User: The target is a GrpB family protein.

Target sequence: MTPDIPAWARERAEVRPHDPQWSVRARAERTHLADLLAPWLVDGVEHVGSTAVPGLAAKPVVDLMASVTDPDAVVTGAALAEAGWSYVPPELDGRPWRRFFVKPDASGQRRAAHLHVIQAGHPRWTDQLRFRDALRGDARLAREYEDLKRRLSANSGHDREAYTEGKTAFVARVLDAAPPGRS

Starting nanobody, numbered sequentially along its chain: EVQLVESGGGLVKPGGSLRLSCAASGRSLSRDVLAWFRQAPGKEREFVSAIEEYGDTLYADSVKGRFTISRDNAKNSLYLQMNSLRAEDTAVYYCAAGYGDPNYTTESKYDYWGQGTLVTVSS

The predicted pose of the binder on its target:
Amino acid sequence: MTPDIPAWARERAEVRPHDPQWSVRARAERTHLADLLAPWLVDGVEHVGSTAVPGLAAKPVVDLMASVTDPDAVVTGAALAEAGWSYVPPELDGRPWRRFFVKPDASGQRRAAHLHVIQAGHPRWTDQLRFRDALRGDARLAREYEDLKRRLSANSGHDREAYTEGKTAFVARVLDAAPPGRS
Amino acid sequence: EVQLVESGGGLVKPGGSLRLSCAASGRSLSRDVLAWFRQAPGKEREFVSAIEEYGDTLYADSVKGRFTISRDNAKNSLYLQMNSLRAEDTAVYYCAAGYGDPNYTTESKYDYWGQGTLVTVSS
Repeated sequence: MTPDIPAWARERAEVRPHDPQWSVRARAERTHLADLLAPWLVDGVEHVGSTAVPGLAAKPVVDLMASVTDPDAVVTGAALAEAGWSYVPPELDGRPWRRFFVKPDASGQRRAAHLHVIQAGHPRWTDQLRFRDALRGDARLAREYEDLKRRLSANSGHDREAYTEGKTAFVARVLDAAPPGRS
Repeated sequence: EVQLVESGGGLVKPGGSLRLSCAASGRSLSRDVLAWFRQAPGKEREFVSAIEEYGDTLYADSVKGRFTISRDNAKNSLYLQMNSLRAEDTAVYYCAAGYGDPNYTTESKYDYWGQGTLVTVSS
């Protein structure tokens, strides 16, 4: 039954030049989420993804990641729903490492933010932050990543394996070189 | 050059158990999402289960509580323990591997596929 999907779920957000207001929106959401999630929060709420890297083109949806004691308890509580966050169940999200929420904009037509709620201690928390911080510290590296993503999104057929291996090597190189990822 | 080879399929009575294996060669798949899909005669291939790089798992509702996915990175292998089998589980089972973090239930996101192993559940 696809006709009943919310308008924001159908939105095809387009990549835009970096907008400094993304960090302003992210800071506001981080503050609000830290309050809402306080009973479960462990390592805080972080702005991640391409909108968290200055100068990097991205879809205008702010990604926030929260480290919590029990992601399922967060889902069972009502605080996020009352604050306008829509839960995307695991069978639709298809990503077992998170509980995923979307906050629509005021119009309900577009996605304003994503929230990734993850188990405290999950290695993805550290890896995401190390990757973000490496790109924040190196504009040329950020550009290289942007170009690689564009090639991967355009790739089909026989070249996919080579591009996938290139992305794997890129991410590994960045994580191996980044503090405390100094080998 | 990556190859995935399934084994462990066969004929089993309803209520029985089977353990499927998938051996990978060509490169280490320790950073990949590994998955099982199945295709019953006359139907589209459907998602069964996945396990990601850090060990988190996802199951189709139809197999939750009966099937257990696992991986052994040292052996570059993926497993599916299937218990309490039903006639509806009859299908060719495929293992698959993909790098990245796509929706794990979407077969187009997997780069490598095995040729399949037949599981028949019949009295």

All structures and binding outcomes here are computed predictions, not measurements.

Is the p.Asp56Ser candidate predicted to be the better binder?

Expert: No, predicted worse. In the binder's CDR2 loop, Asp56 rests against target Pro96 and Trp97 and hydrogen-bonds to target His122. With serine, no reliable binding pose emerges, perhaps because the shorter, uncharged side chain cannot maintain those contacts. The start remains the running best.

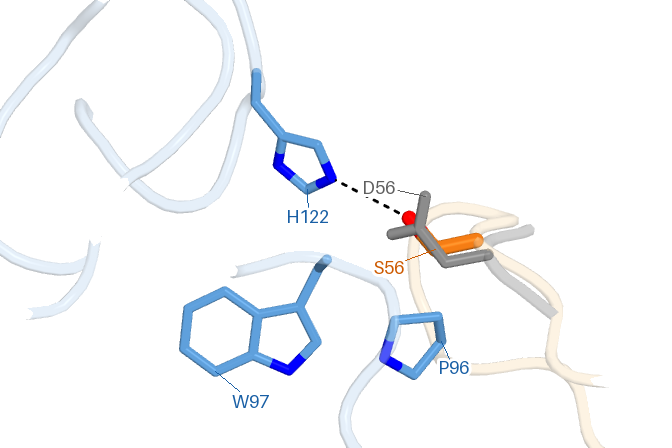
Close-up of p.Asp56Ser, with the old side chain gray, the new one orange, and target Pro96, Trp97 and His122 blue. Dashes in these pictures mark polar contacts in a single prediction; the text counts only contacts that most of the models share.

User: Is p.Arg27Leu expected to bind the target worse?

Expert: Yes, far worse. Arg27 in CDR1 only grazes target Glu165, yet the leucine candidate cannot be placed with confidence. Losing a positive charge near an acidic residue may matter, but so faint a contact does not explain so large a drop.

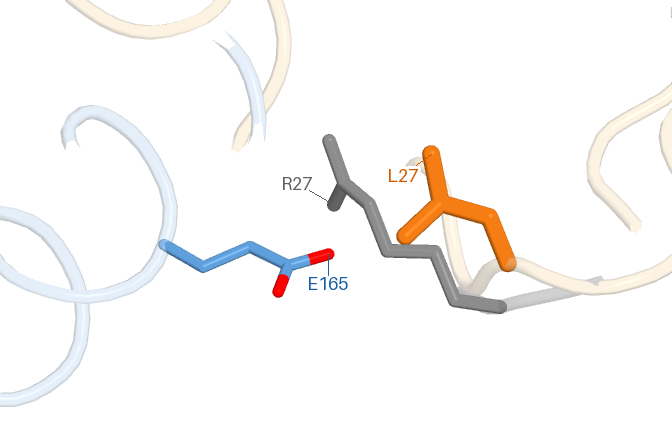
The p.Arg27Leu candidate laid onto the earlier design's pose, near target Glu165.

User: Is p.Asn103Tyr likely to gain or lose affinity?

Expert: Likely to lose a great deal. Asn103 in CDR3 hydrogen-bonds to the backbone of target Leu92 and Asp93, whereas tyrosine leaves the pose uncertain. A compact amide suits such close backbone bonding, and a bulky ring probably cannot reproduce it.

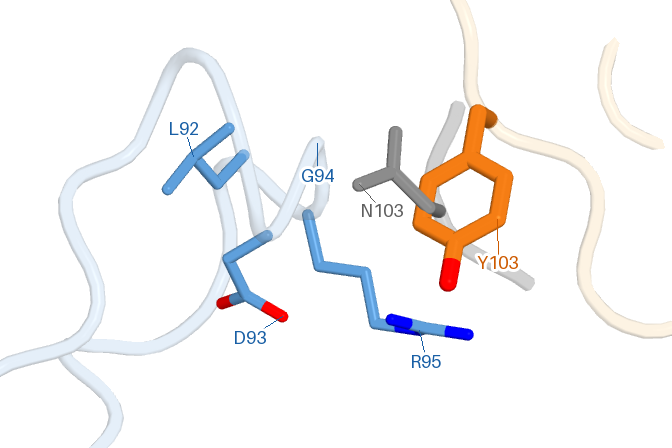
The p.Asn103Tyr site with target Leu92, Asp93, Gly94 and Arg95.

User: Choose one predicted label for p.Leu58Tyr: beneficial, detrimental or neutral.

Expert: Detrimental, and strongly so. Leu58 in CDR2 lies against Gly94 and Pro96 in a target loop. The tyrosine candidate has no dependable pose, suggesting that this surface accommodates leucine but not a longer, more rigid aromatic group.

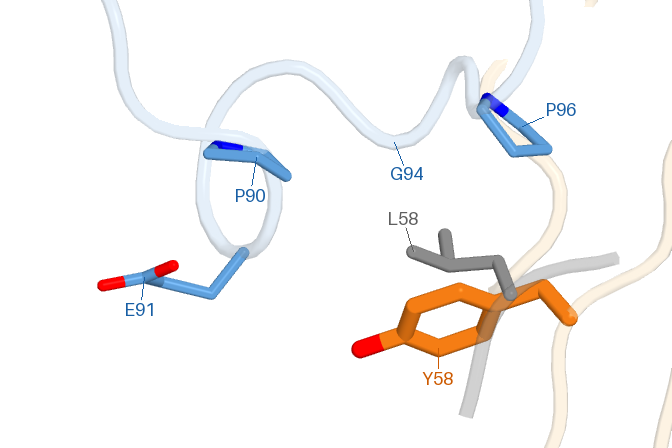
View of p.Leu58Tyr with target Pro90, Glu91, Gly94 and Pro96.

User: What does p.Thr57Ile do to predicted affinity?

Expert: It leaves it about the same. Either side chain at this CDR2 position only brushes target Pro96, so added hydrophobic surface probably has little to cover. Some contacts shift elsewhere without net benefit, and the start is still the running best.

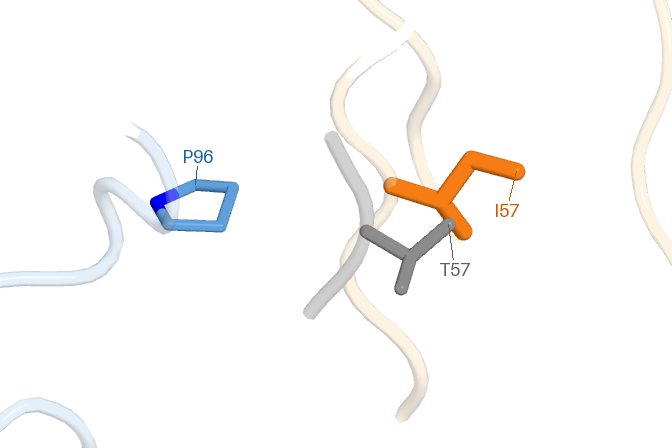
Close-up of p.Thr57Ile beside target Pro96.

User: Classify modelled binding with p.Asp101Trp as increased, decreased or unchanged.

Expert: Sharply decreased. Asp101 in CDR3 sits against target Arg95 and Trp97, forming a salt bridge and a backbone hydrogen bond with the arginine and a hydrogen bond with the tryptophan. The candidate has no convincing pose. Lost charge and added bulk could both contribute.

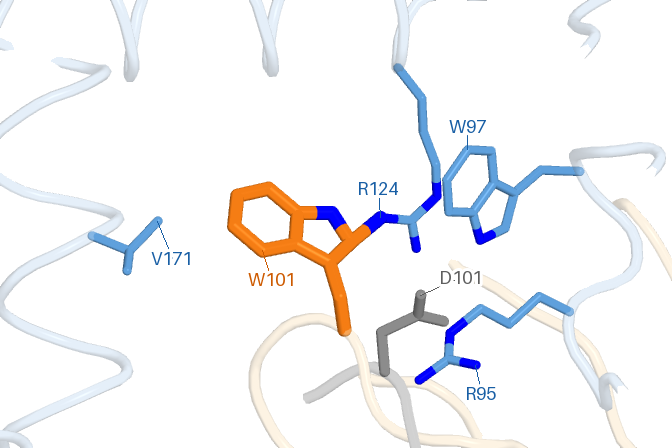
The p.Asp101Trp site with target Arg95, Trp97, Arg124 and Val171.

User: Is p.Pro102Ser predicted to be the better binder?

Expert: Yes, predicted better. Proline and serine both only skim target Gly94 and Arg95, so the benefit looks indirect: removing proline's backbone constraint may let CDR3 settle differently. Binder Tyr104 gains a hydrogen bond to target Arg124, although other contacts go, including binder Tyr112's bond to target Glu161. This candidate becomes the running best.

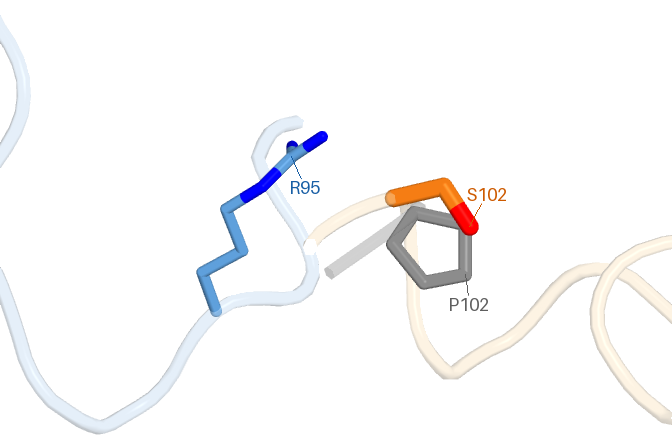
Close-up of p.Pro102Ser beside target Arg95.

User: Is adding p.Asp111Lys expected to make binding worse?

Expert: No, about equal. In the running best, Asp111 in CDR3 has no consistent target partner. Lysine forms a salt bridge with target Glu165, but the new charge pair brings no clear advantage and is not carried forward.

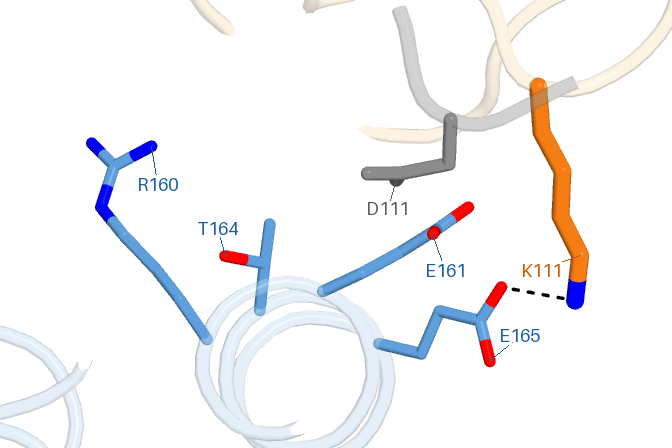
View of p.Asp111Lys with target Arg160, Glu161, Thr164 and Glu165.

User: With binder Ser102 in place, is p.Asn103Tyr likely to gain or lose affinity?

Expert: Likely to lose heavily again. Here Asn103 hydrogen-bonds to the backbone of target Leu92, and tyrosine once more gives no trustworthy pose. Replacing the neighbouring proline apparently does not help the loop accept the ring.

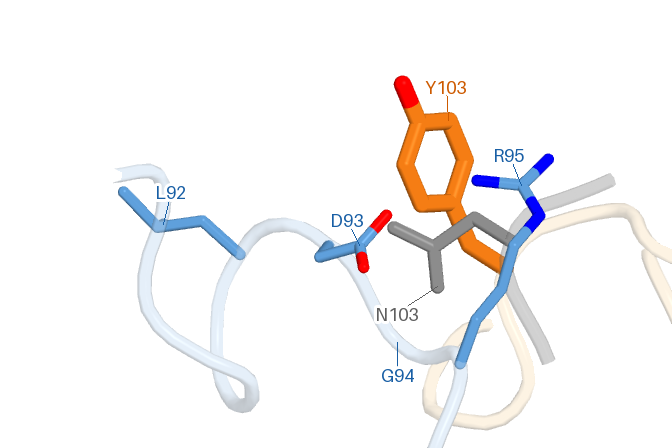
Close-up of p.Asn103Tyr with target Leu92, Asp93, Gly94 and Arg95.

User: Is p.Tyr112Phe predicted to be beneficial, detrimental or neutral?

Expert: Neutral. Tyr112 in CDR3 makes no persistent target contact in the running best, and phenylalanine only just reaches target Glu161. The hydroxyl seems dispensable in this setting, but removing it offers nothing, so tyrosine stays.

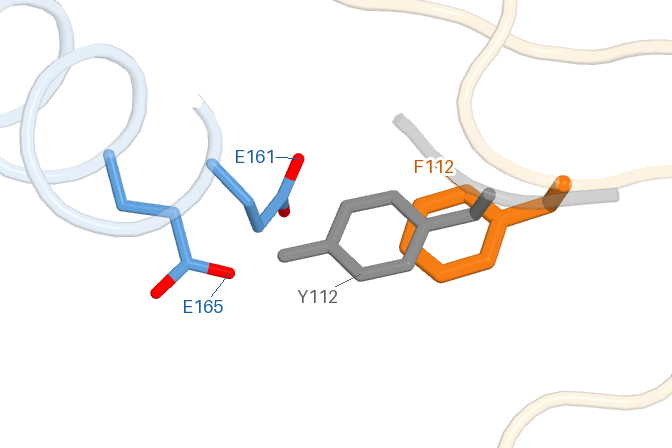
The p.Tyr112Phe site with target Glu161 and Glu165.

User: What does p.Glu52Asp do to computed affinity?

Expert: It raises it. Both acids at this CDR2 position form a salt bridge with target Arg124, but the shorter one may seat the binder differently. Binder Arg31 now meets target Ala172 and pairs with target Asp176, and binder Asp56 presses against target His122. Meanwhile, binder Asp101 lets go of target Trp97, and binder Tyr104 loses its bond to target Arg124. The running best is now p.Glu52Asp/p.Pro102Ser.

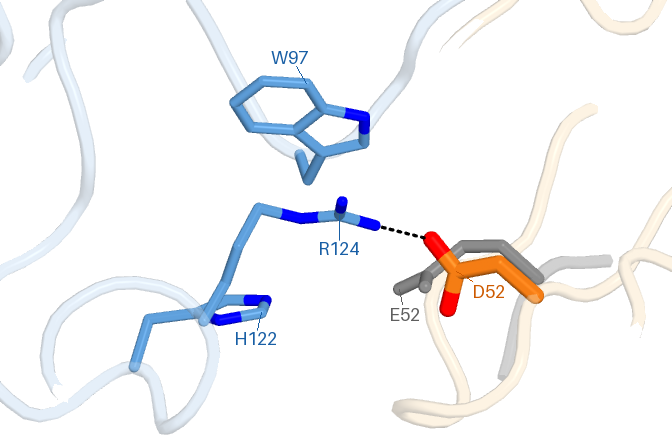
View of p.Glu52Asp with target Trp97, His122 and Arg124.

User: Is predicted binding increased, decreased or unchanged by p.Asp111Thr?

Expert: Increased. In the current running best, Asp111 forms a salt bridge with target Arg160 and both touches and hydrogen-bonds to target Thr164. Threonine gives up the bridge, keeps the hydrogen bond and fits against target Arg160, Glu161 and Thr164. A small neutral residue may suit this helical patch of mixed charge better than an acid. Binder Asp101 also gains a hydrogen bond to target Tyr163. The substitution joins the running best.

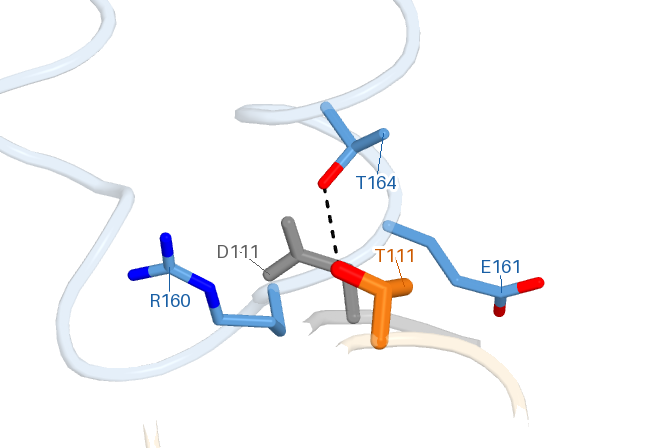
Close-up of p.Asp111Thr with target Arg160, Glu161 and Thr164.

User: Is p.Asn103Pro predicted to be the better binder?

Expert: No, predicted far worse. Asn103 bonds to the backbone of target Leu92 and Asp93 and leans on target Gly94. Proline, which cannot donate a hydrogen bond, contacts target Pro96 instead, and the binder shifts position. New salt bridges appear elsewhere, but binder Asp56 and Leu58 lose some packing against the target loop. Asparagine probably helps hold the pose.

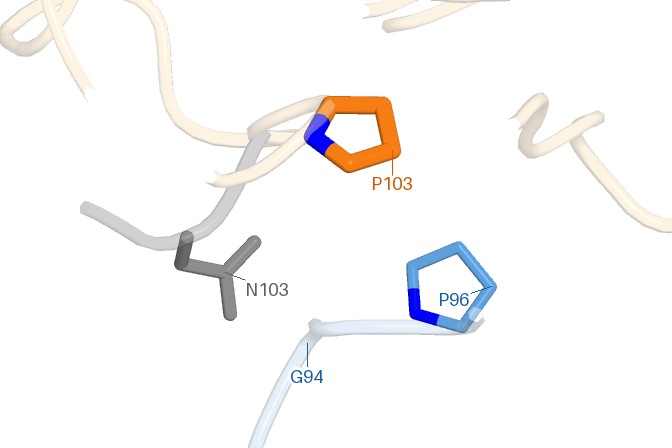
View of p.Asn103Pro with target Gly94 and Pro96, the old binder laid onto the new pose.

User: Is p.Thr111Ala expected to bind worse?

Expert: No, about equally. Alanine loses threonine's contacts with target Thr164 but still lies against target Arg160 and Glu161, while binder Tyr112 picks up contact with that threonine on the target. This suggests that being small and neutral matters more here than hydrogen bonding. Thr111 is retained.

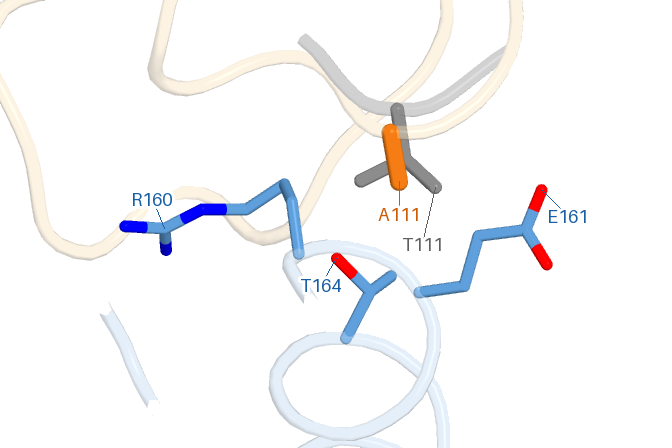
The p.Thr111Ala site with target Arg160, Glu161 and Thr164.

User: Is p.Ser102Gly likely to gain or lose affinity?

Expert: Likely neither; affinity probably holds. Serine lightly touches target Arg95, and glycine is similarly peripheral to target Gly94 and Arg95. Contacts come and go elsewhere. Serine stays, though its hydroxyl appears unnecessary.

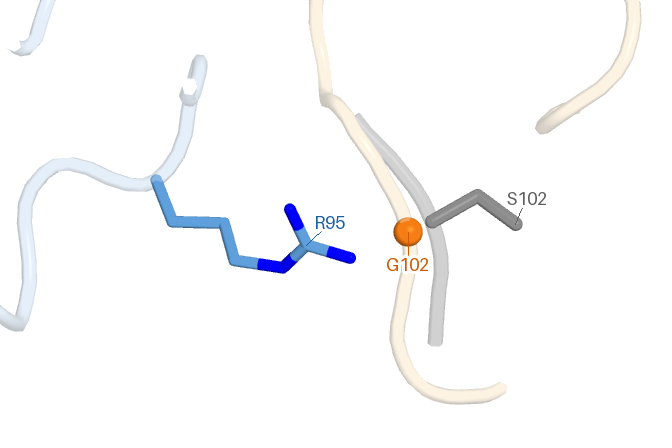
Close-up of p.Ser102Gly beside target Arg95.

User: Which label fits the prediction for p.Ser102Asn: beneficial, detrimental or neutral?

Expert: Neutral, so serine again stays. Asparagine makes only glancing contact with target Gly94 and Arg95, much as serine does with the latter. With serine, glycine and asparagine comparable, the earlier gain plausibly comes from removing proline.

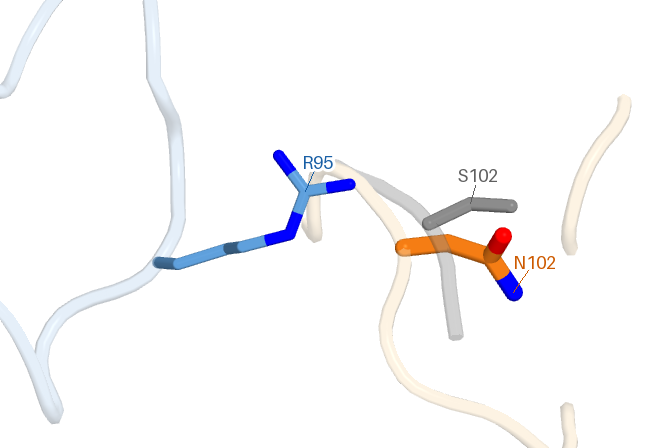
View of p.Ser102Asn beside target Arg95.

User: What does p.Asp52Ile do to predicted affinity?

Expert: It reduces it greatly. Asp52's salt bridge with target Arg124 disappears, and isoleucine scarcely reaches target Pro96 and Trp97. Binder Asp56 also loses its packing on those residues. Binder Glu53 pairs with the arginine instead without rescuing the candidate, so the acid's placement seems to matter.

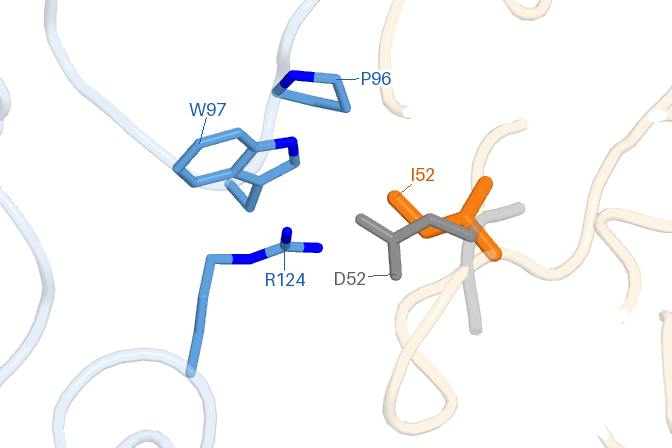
The p.Asp52Ile site with target Pro96, Trp97 and Arg124.

User: Classify computed binding with p.Lys109Gly as increased, decreased or unchanged.

Expert: Essentially unchanged. Lys109 in CDR3 sits near target Arg160, another positive charge. Glycine removes that pairing and hardly touches the arginine. Any relief may be offset by lost packing between binder Tyr99 and target Thr164, and between binder Asn103 and target Gly94. The substitution is not kept.

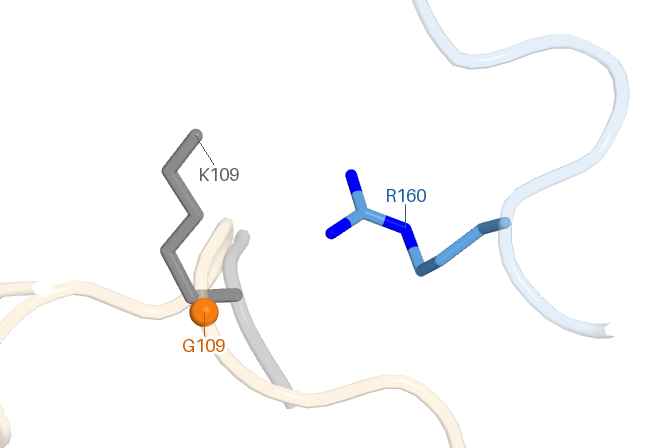
Close-up of p.Lys109Gly beside target Arg160.

User: Which candidate ranks best overall?

Expert: The one carrying p.Glu52Asp/p.Pro102Ser/p.Asp111Thr. It is predicted to bind far better than the start, and its interface is modelled with confidence.

Its sequence: EVQLVESGGGLVKPGGSLRLSCAASGRSLSRDVLAWFRQAPGKEREFVSAIDEYGDTLYADSVKGRFTISRDNAKNSLYLQMNSLRAEDTAVYYCAAGYGDSNYTTESKYTYWGQGTLVTVSS

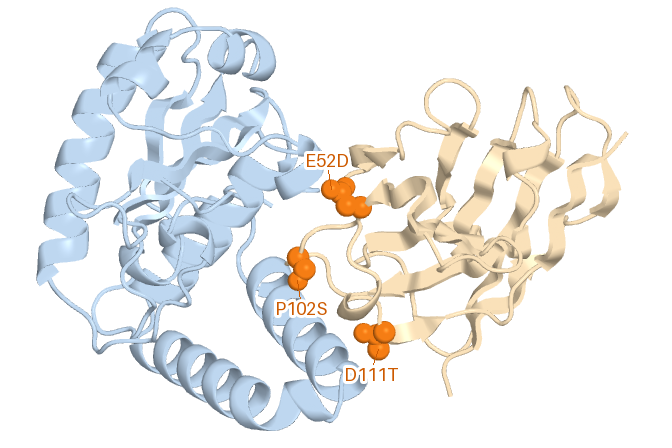
The whole final complex, with the target pale blue, the binder pale orange and the side chains that differ from the start as orange spheres.

User: What does this target want from a binder?

Expert: In CDR2, the predictions favor an acid at position 52 facing target Arg124, with aspartate ahead of glutamate. They also favor Asp56 beside target His122 and Trp97, and aliphatic Leu58 against target Gly94 and Pro96. In CDR3, they favor Asp101, which finally pairs with target Lys167 and Tyr163, a flexible residue at 102, Asn103 for bonding to the target backbone, and a small neutral residue at 111. Arg27 in CDR1 is worth keeping, although the reason is less clear.

Binder Arg31, Tyr54, Tyr99 and Tyr104 also support the modelled interface, but no candidate tests them. The substitutions tried at binder positions 57, 109 and 112 make little difference.

The predictions argue against aromatic bulk at binder positions 58, 101 and 103, proline at 102 or 103, serine at 56, and trading the charge at 27 or 52 for a hydrophobic side chain.